Researcher: The target is a SnoaL-like domain-containing protein from Actinomycetes.

Target sequence: MSTDIKNKVLTCLELSGKGDFDALAPLLREDYVDHGLPFRTSTRAEWIAVARELPFPEMQIDIRRLVAEGDYVTMLSRRRLPTAGLDIAVADVFRLQDGLIAERWEVVEPVPDADAPDPVAGL

Starting nanobody, numbered sequentially along its chain: QWQLVESGGGLVQAGGSLRLSCTASGFSVDDVNMGWYRQTAGNEREWVAFITYFDNELYADSVKGRFTISRDNAKNTVYLQMNSLKPEDTAVYYCAADDQANDYQSWGQGTPVTVSS

Predicted structure:
Amino acid sequence: MSTDIKNKVLTCLELSGKGDFDALAPLLREDYVDHGLPFRTSTRAEWIAVARELPFPEMQIDIRRLVAEGDYVTMLSRRRLPTAGLDIAVADVFRLQDGLIAERWEVVEPVPDADAPDPVAGL
Amino acid sequence: QWQLVESGGGLVQAGGSLRLSCTASGFSVDDVNMGWYRQTAGNEREWVAFITYFDNELYADSVKGRFTISRDNAKNTVYLQMNSLKPEDTAVYYCAADDQANDYQSWGQGTPVTVSS
């Protein structure tokens, strides 16, 4: 159970990094809700329409922890997008329902410069 | 109550420029994520540009390099500078605010932009 839902999240990350939203879509529920950046979306179709335009293939994601409990997966990561000057530490929480990703929250800590402490250091 | 008022739309020749403004009331534009969407008749809204509360700018591929989002905190206003306009940019443009901390979104009324060939 917990290995399966962790793998579901990792597969979605891999597919978004490839820009393969046709393969990604069936891993999300039709009523998928995303509370994260750029804007909250209330359906799978709405989220994918935004996501296709975002530079996910250029995003550098360094996963520091991936933990599952019950129907939830928490991912701690450092994410960089040099073309947009983005450098953030992120806690993602995913909720699974019926074997599909149903909902996502994110907590973001901006890293303002190269000398700033890594908020997820040692994880 | 949160309110967003767009302005600056109009008719422009292809290759021209427009600057859209979005003035907010009820909240500060530097406390939330702000964005621009556009919509043509019979279609769903299309995301255009986004500025985070920590000043990172993101753009849809269709407008990257031509459009610039910016924020003037003193005027509580977000701008969309649209350069090298194409007929395909013709749409009603909407300003949006997203307060992720309180799970709340607000939308403006829209400002129409027409780009003639």
């Amino acid at each position: 159970m917990s290995t399966d839902i962790k793998n579901k999240v990792l597969t979605c990350l891999e597919l978004s990094g490839k820009g393969d939203f046709d393969a990604l879509a069936p891993l999300l529920r039709e009523d998928y809700v995303d509370h994260g950046l750029p804007f909250r979306t209330s359906t799978r179709a709405e989220w994918i329409a935004v996501a296709r335009e975002l530079p996910f293939p250029e995003m550098q994601i360094d996963i520091r922890r991936l933990v599952a409990e019950g129907d939830y997966v928490t991912m701690l990561s450092r994410r960089r997008l040099p073309t947009a000057g983005l450098d953030i530490a992120v806690a993602d929480v995913f909720r699974l329902q019926d074997g599909l990703i149903a909902e996502r929250w994110e907590v973001v800590e901006p890293v303002p410069d190269a000398d700033a402490p890594d908020p997820v250091a040692g994880l | 109550q949160w309110q967003l008022v767009e302005s600056g739309g109009g008719l422009v020749q292809a290759g021209g420029s427009l600057r859209l403004s979005c003035t907010a009331s009820g909240f500060s534009v530097d406390d939330v994520n702000m964005g621009w969407y556009r919509q043509t008749a019979g279609n769903e809204r299309e995301w255009v540009a986004f500025i985070t509360y920590f000043d990172n700018e993101l753009y849809a591929d269709s407008v990257k390099g031509r459009f610039t989002i910016s924020r003037d905190n003193a005027k509580n206003t977000v701008y969309l500078q649209m350069n090298s306009l194409k007929p395909e940019d013709t749409a009603v443009y909407y300003c949006a605010a997203d307060d992720q901390a309180n799970d709340y979104q607000s939308w403006g009324q829209g400002t129409p932009v027409t780009v003639s060939s």

Modeller: The structures and the direction of every binding change are computed predictions, unconfirmed by measurement.

Researcher: What does F to W at position 50, in the binder's CDR2, do?

Modeller: F50 rests against target P38 and F39. With tryptophan the modelled interface improves, and this variant becomes the incumbent. W50 keeps both contacts and also reaches target L37, V50 and L54, while binder T52 meets P38. The larger ring probably covers more of this hydrophobic patch.

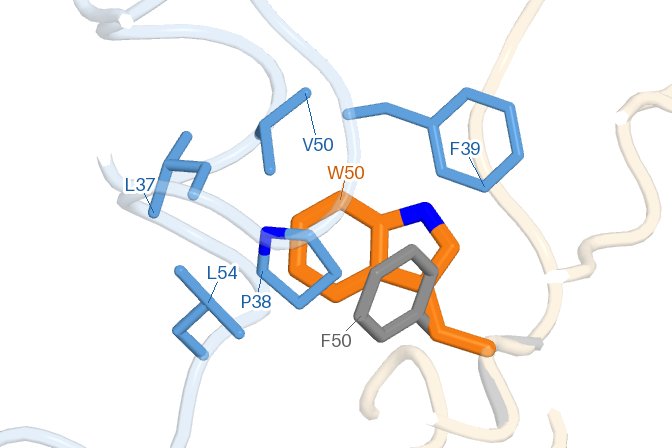
F to W at position 50, with the old side chain gray, the new one orange, and target L37, P38, F39, V50 and L54 blue. These views use one predicted model apiece and draw its polar contacts as dashes; only those that persist from model to model count as bonds in the text.

Researcher: And D to G at position 98, in CDR3?

Modeller: D98 lies against target P38 and F39 and hydrogen-bonds to the backbone of R40. The variant is far inferior by the score and cannot be placed reliably on the target. Glycine removes the bonding side chain and may also loosen the loop.

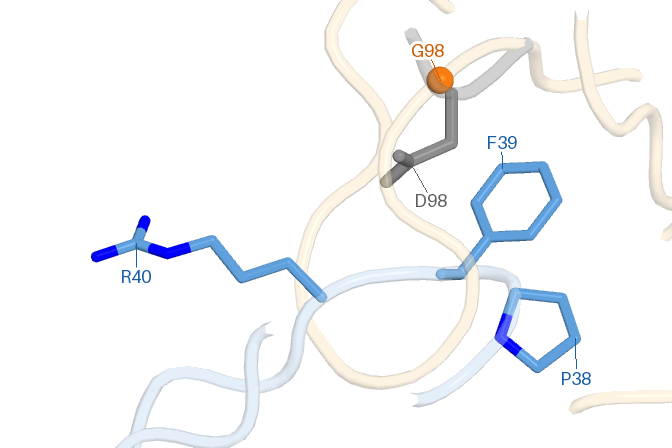
D to G at position 98, with target P38, F39 and R40.

Researcher: What about W to L at position 50?

Modeller: W50 spans target L37, P38, F39, V50 and L54. Leucine is predicted to impair binding. It touches only P38, and although binder W47 gains contact with that proline, binder N33 and T52 lose theirs. Leucine seems too small to bridge the patch.

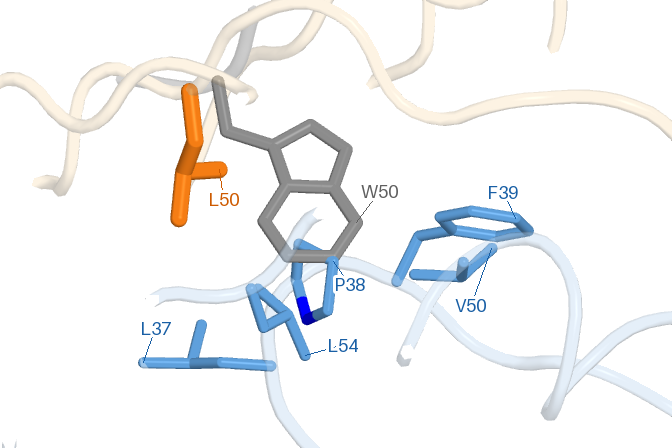
W to L at position 50, with target L37, P38, F39, V50 and L54.

Researcher: How does D to I at position 98 fare?

Modeller: This replaces the aspartate beside target P38, F39 and R40. The modelled interface deteriorates sharply, leaving no dependable pose. Isoleucine's branched, nonpolar side chain cannot hydrogen-bond, which probably matters so near the target's backbone.

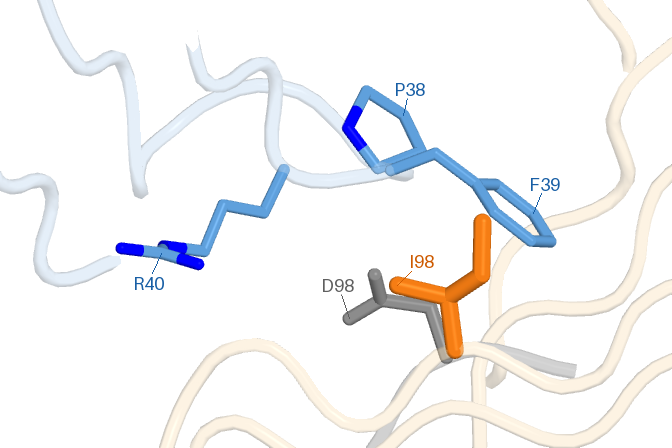
D to I at position 98, beside target P38, F39 and R40.

Researcher: And D to W at position 98?

Modeller: The same contacts with target P38, F39 and R40 are at stake. Tryptophan is predicted to impair binding severely, and the binder's placement is uncertain. The ring may be too bulky here.

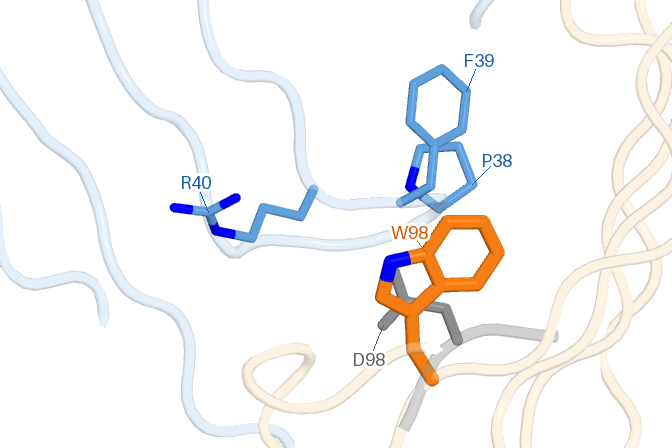
D to W at position 98, near target P38, F39 and R40.

Researcher: What happens with W to I at position 50?

Modeller: The tryptophan links the target's L37 to F39 stretch with its V50 and L54. The variant is inferior by the score. I50 reaches only P38, which binder N33 and T52 no longer touch. A new hydrogen bond from binder D103 to target H35 apparently cannot offset the lost coverage.

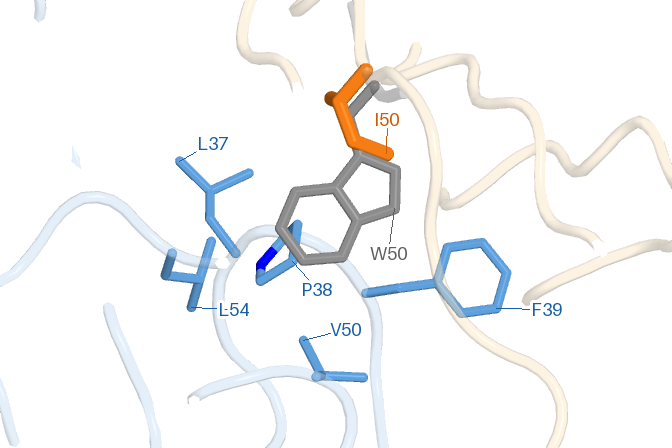
W to I at position 50, with target L37, P38, F39, V50 and L54.

Researcher: Suppose G to A at position 35, A to V at position 97 and D to M at position 98 come together?

Modeller: G35 and A97 only graze target F39, while D98 contacts P38, F39 and R40. The modelled interface deteriorates greatly, with no trustworthy pose. Losing the polar group at 98 is a plausible cause, but the three effects cannot be separated.

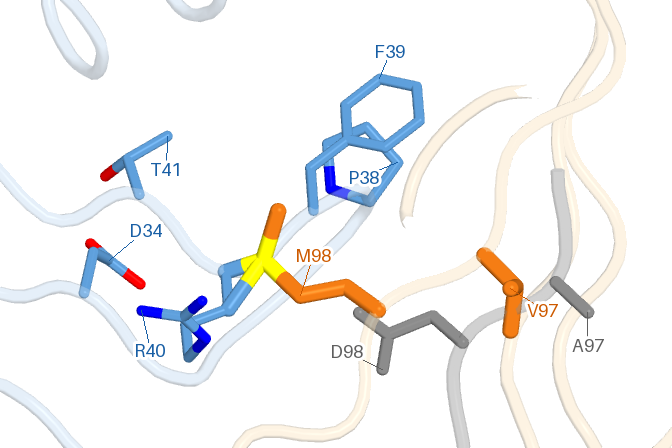
D to M at position 98 and A to V at position 97, with target D34, P38, F39, R40 and T41.

Researcher: What about D to S at position 98?

Modeller: Again the starting point is aspartate, against target P38 and F39 and bonded to R40. Serine is predicted to improve binding and joins W50 in the incumbent. S98 touches F39 and bonds to the backbone of P38 instead. Binder Q100 gains contact with P38 as T52 loses it, and binder Q105 gives up its bond to R40. The position seems to suit a compact side chain that can hydrogen-bond to this loop.

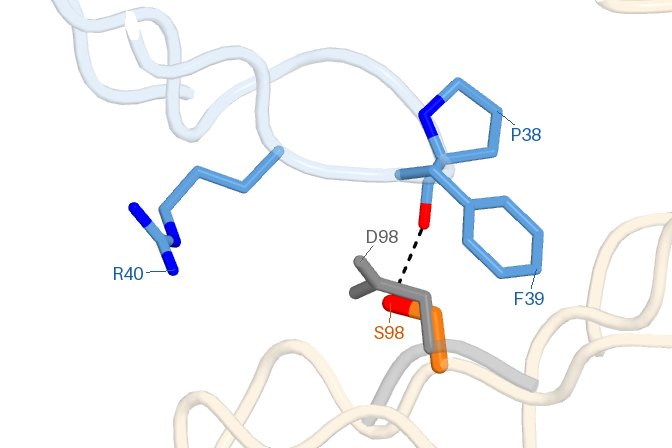
D to S at position 98, with target P38, F39 and R40.

Researcher: And N to V at position 33, M to R at position 34 and L to F at position 58?

Modeller: N33 sits against target P38 and bonds to its backbone; M34 and L58 merely brush target F39 and L81, respectively. This variant is far inferior by the score, and its docking is unresolved. Removing the N33 amide or putting a charge at the usually buried position 34 could contribute, though neither is isolated.

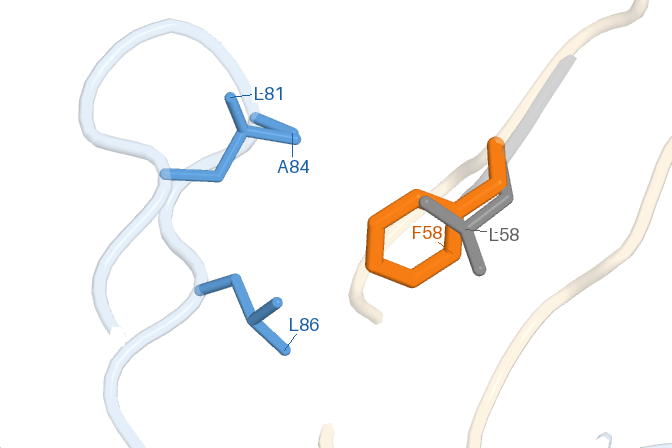
L to F at position 58, with target L81, A84 and L86.

Researcher: What comes of Y to F at position 53, N to F at position 56 and Y to K at position 104?

Modeller: Y53 skims target V108, N56 touches target L86 and bonds to the backbone of A84, and Y104 has no consistent partner. The variant is superior by the score, so all three substitutions enter the incumbent. F56 nestles against target L81, A84 and L86, while F53 and K104 stay peripheral. Binder L58 gains target P55, and target E53 meets binder D61 but parts from W47, A60 and S62. An aromatic ring among leucines is a plausible benefit, although the credit belongs to the set.

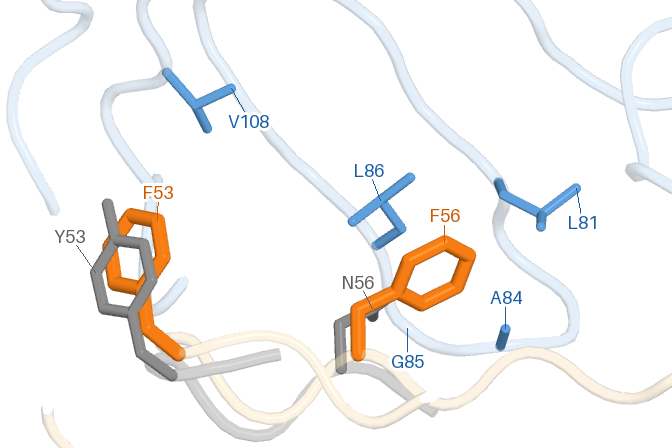
N to F at position 56 and Y to F at position 53, with target L81, A84, G85, L86 and V108.

Researcher: What does W to F at position 50 do in this background?

Modeller: W50 now covers target L37, P38, F39 and V50. The modelled interface deteriorates markedly. F50 retains only P38 and F39, though binder Q105 regains its bond to target R40. Tryptophan's reach appears to matter beyond aromaticity alone.

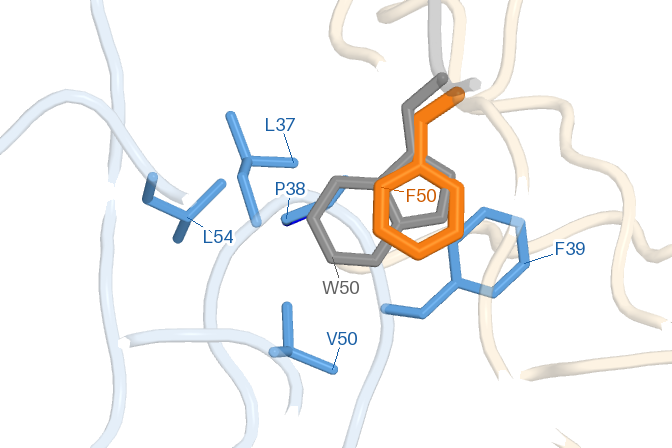
W to F at position 50, with target L37, P38, F39, V50 and L54.

Researcher: And N to T at position 33, in CDR1?

Modeller: N33 both touches target P38 and bonds to its backbone. Threonine is predicted to impair binding. It keeps the contact but loses the bond, perhaps because its hydroxyl cannot reach as far as the amide. Elsewhere, binder Q105 gains target F39 and binder L58 loses target L54.

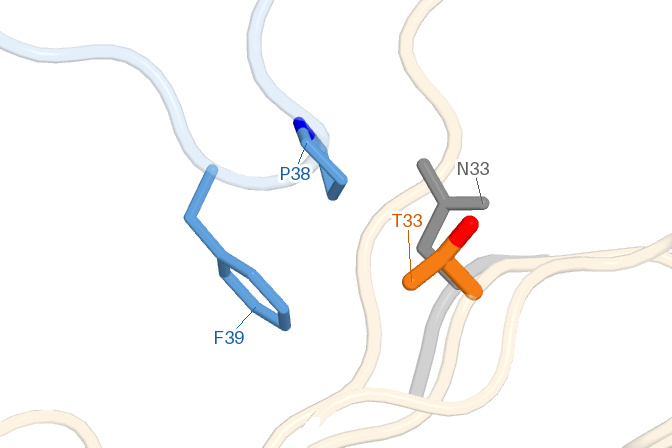
N to T at position 33, with target P38 and F39.

Researcher: How about A to L at position 96?

Modeller: A96, in CDR3, abuts target F39. The variant is inferior by the score. Leucine touches that same residue, so the contacts do not explain the result; crowding is one possibility.

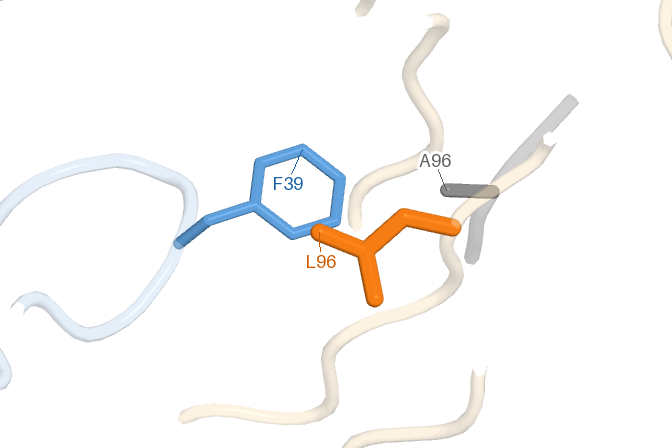
A to L at position 96, beside target F39.

Researcher: What of N to H at position 33, F to I at position 56 and A to Y at position 96?

Modeller: On the target, N33 holds P38, F56 covers L81, A84 and L86, and A96 meets F39. The combination is predicted to impair binding greatly. The binder shifts: H33 now meets target L37, I56 meets G85 and L86, and Y96 hardly reaches R40. Binder W50 and F54 shed contacts, and binder E44 approaches the similarly charged target E46. Added bulk near the target loop may displace the binder, but no single substitution can be blamed.

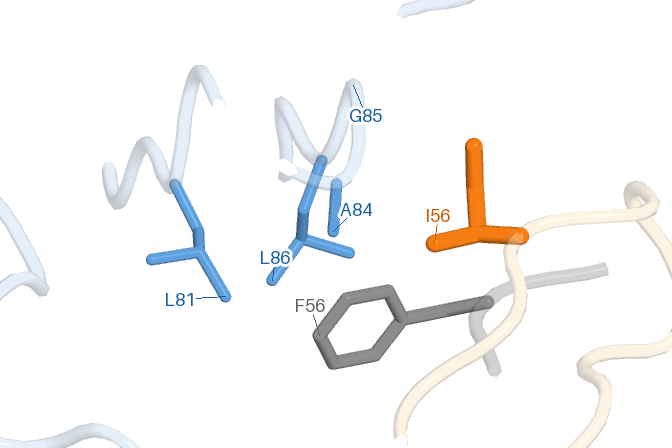
F to I at position 56, with target L81, A84, G85 and L86.

Researcher: And F to I at position 56, Q to V at position 100 and Q to M at position 105?

Modeller: F56 lies on target L81, A84 and L86, Q100 bonds to the target backbone at H35, G36 and L37, and Q105 lightly touches F39 and R40. The variant is far inferior by the score, and no reliable arrangement emerges. Valine lacks glutamine's bonding amide, which may contribute alongside the other substitutions.

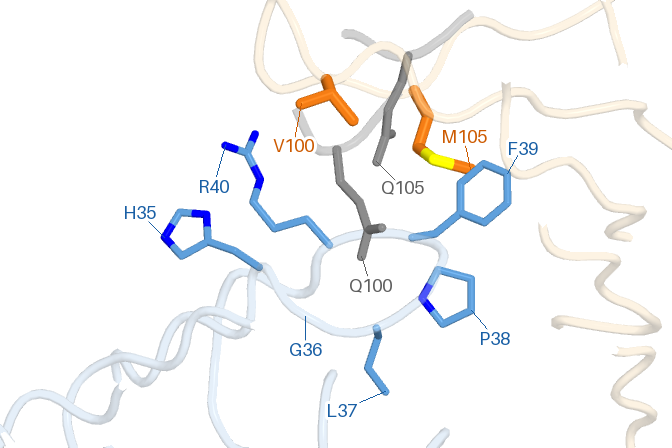
Q to V at position 100 and Q to M at position 105, with target H35 through R40.

Researcher: What about W to I at position 50 on the present incumbent?

Modeller: W50 contacts target L37, P38, F39 and V50. The modelled interface deteriorates. I50 keeps just P38 and F39, and binder W47 and F54 lose contacts while F53 and F56 gain some. Shorter reach is again the likely cause, though it does not explain why phenylalanine costs more.

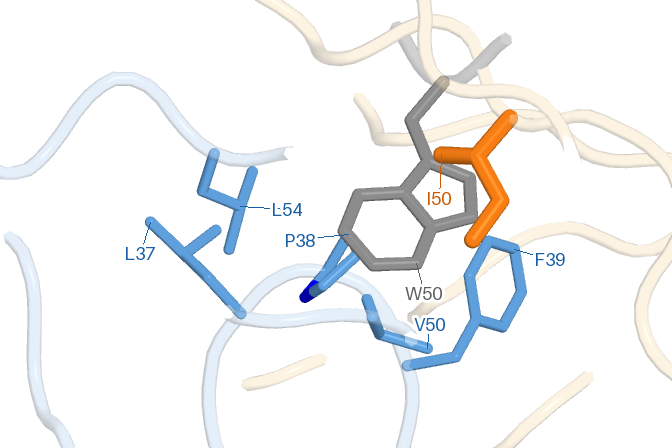
W to I at position 50, near target L37, P38, F39, V50 and L54.

Researcher: Which design stands best overall?

Modeller: The incumbent carrying W50, F53, F56, S98 and K104 is far superior to the start by the score, and its interface is confidently predicted.

Final sequence: QWQLVESGGGLVQAGGSLRLSCTASGFSVDDVNMGWYRQTAGNEREWVAWITFFDFELYADSVKGRFTISRDNAKNTVYLQMNSLKPEDTAVYYCAASDQANDKQSWGQGTPVTVSS

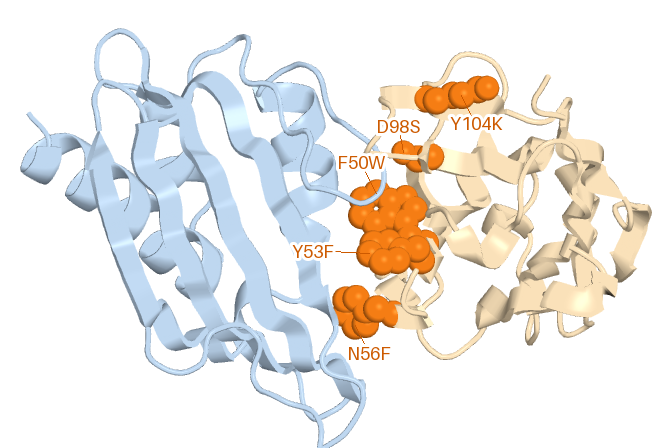
The final complex, with the target pale blue, the binder pale orange and side chains that differ from the start as orange spheres.

Researcher: What does this target want from a binder?

Modeller: The predictions favor gripping the target's H35 to R40 loop through both packing and backbone hydrogen bonds. On the binder, that means tryptophan at 50, asparagine at 33, a small residue such as alanine at 96, and a compact hydrogen-bonding one at 98, preferably serine. Binder Q100 adds backbone bonds, Y37 rests on target F39, and D103 forms a salt bridge with target R40.

They also favor hydrophobic cover nearby: binder F54 and F56 over target L81, L86, I88, V108 and P110, and binder W47 and L58 around target L54. Those roles, like those of Q100, Y37 and D103, are inferred from contacts and at most combined substitutions. The things to avoid are smaller side chains at 50, threonine at 33, bulk at 96, and glycine or large nonpolar residues at 98.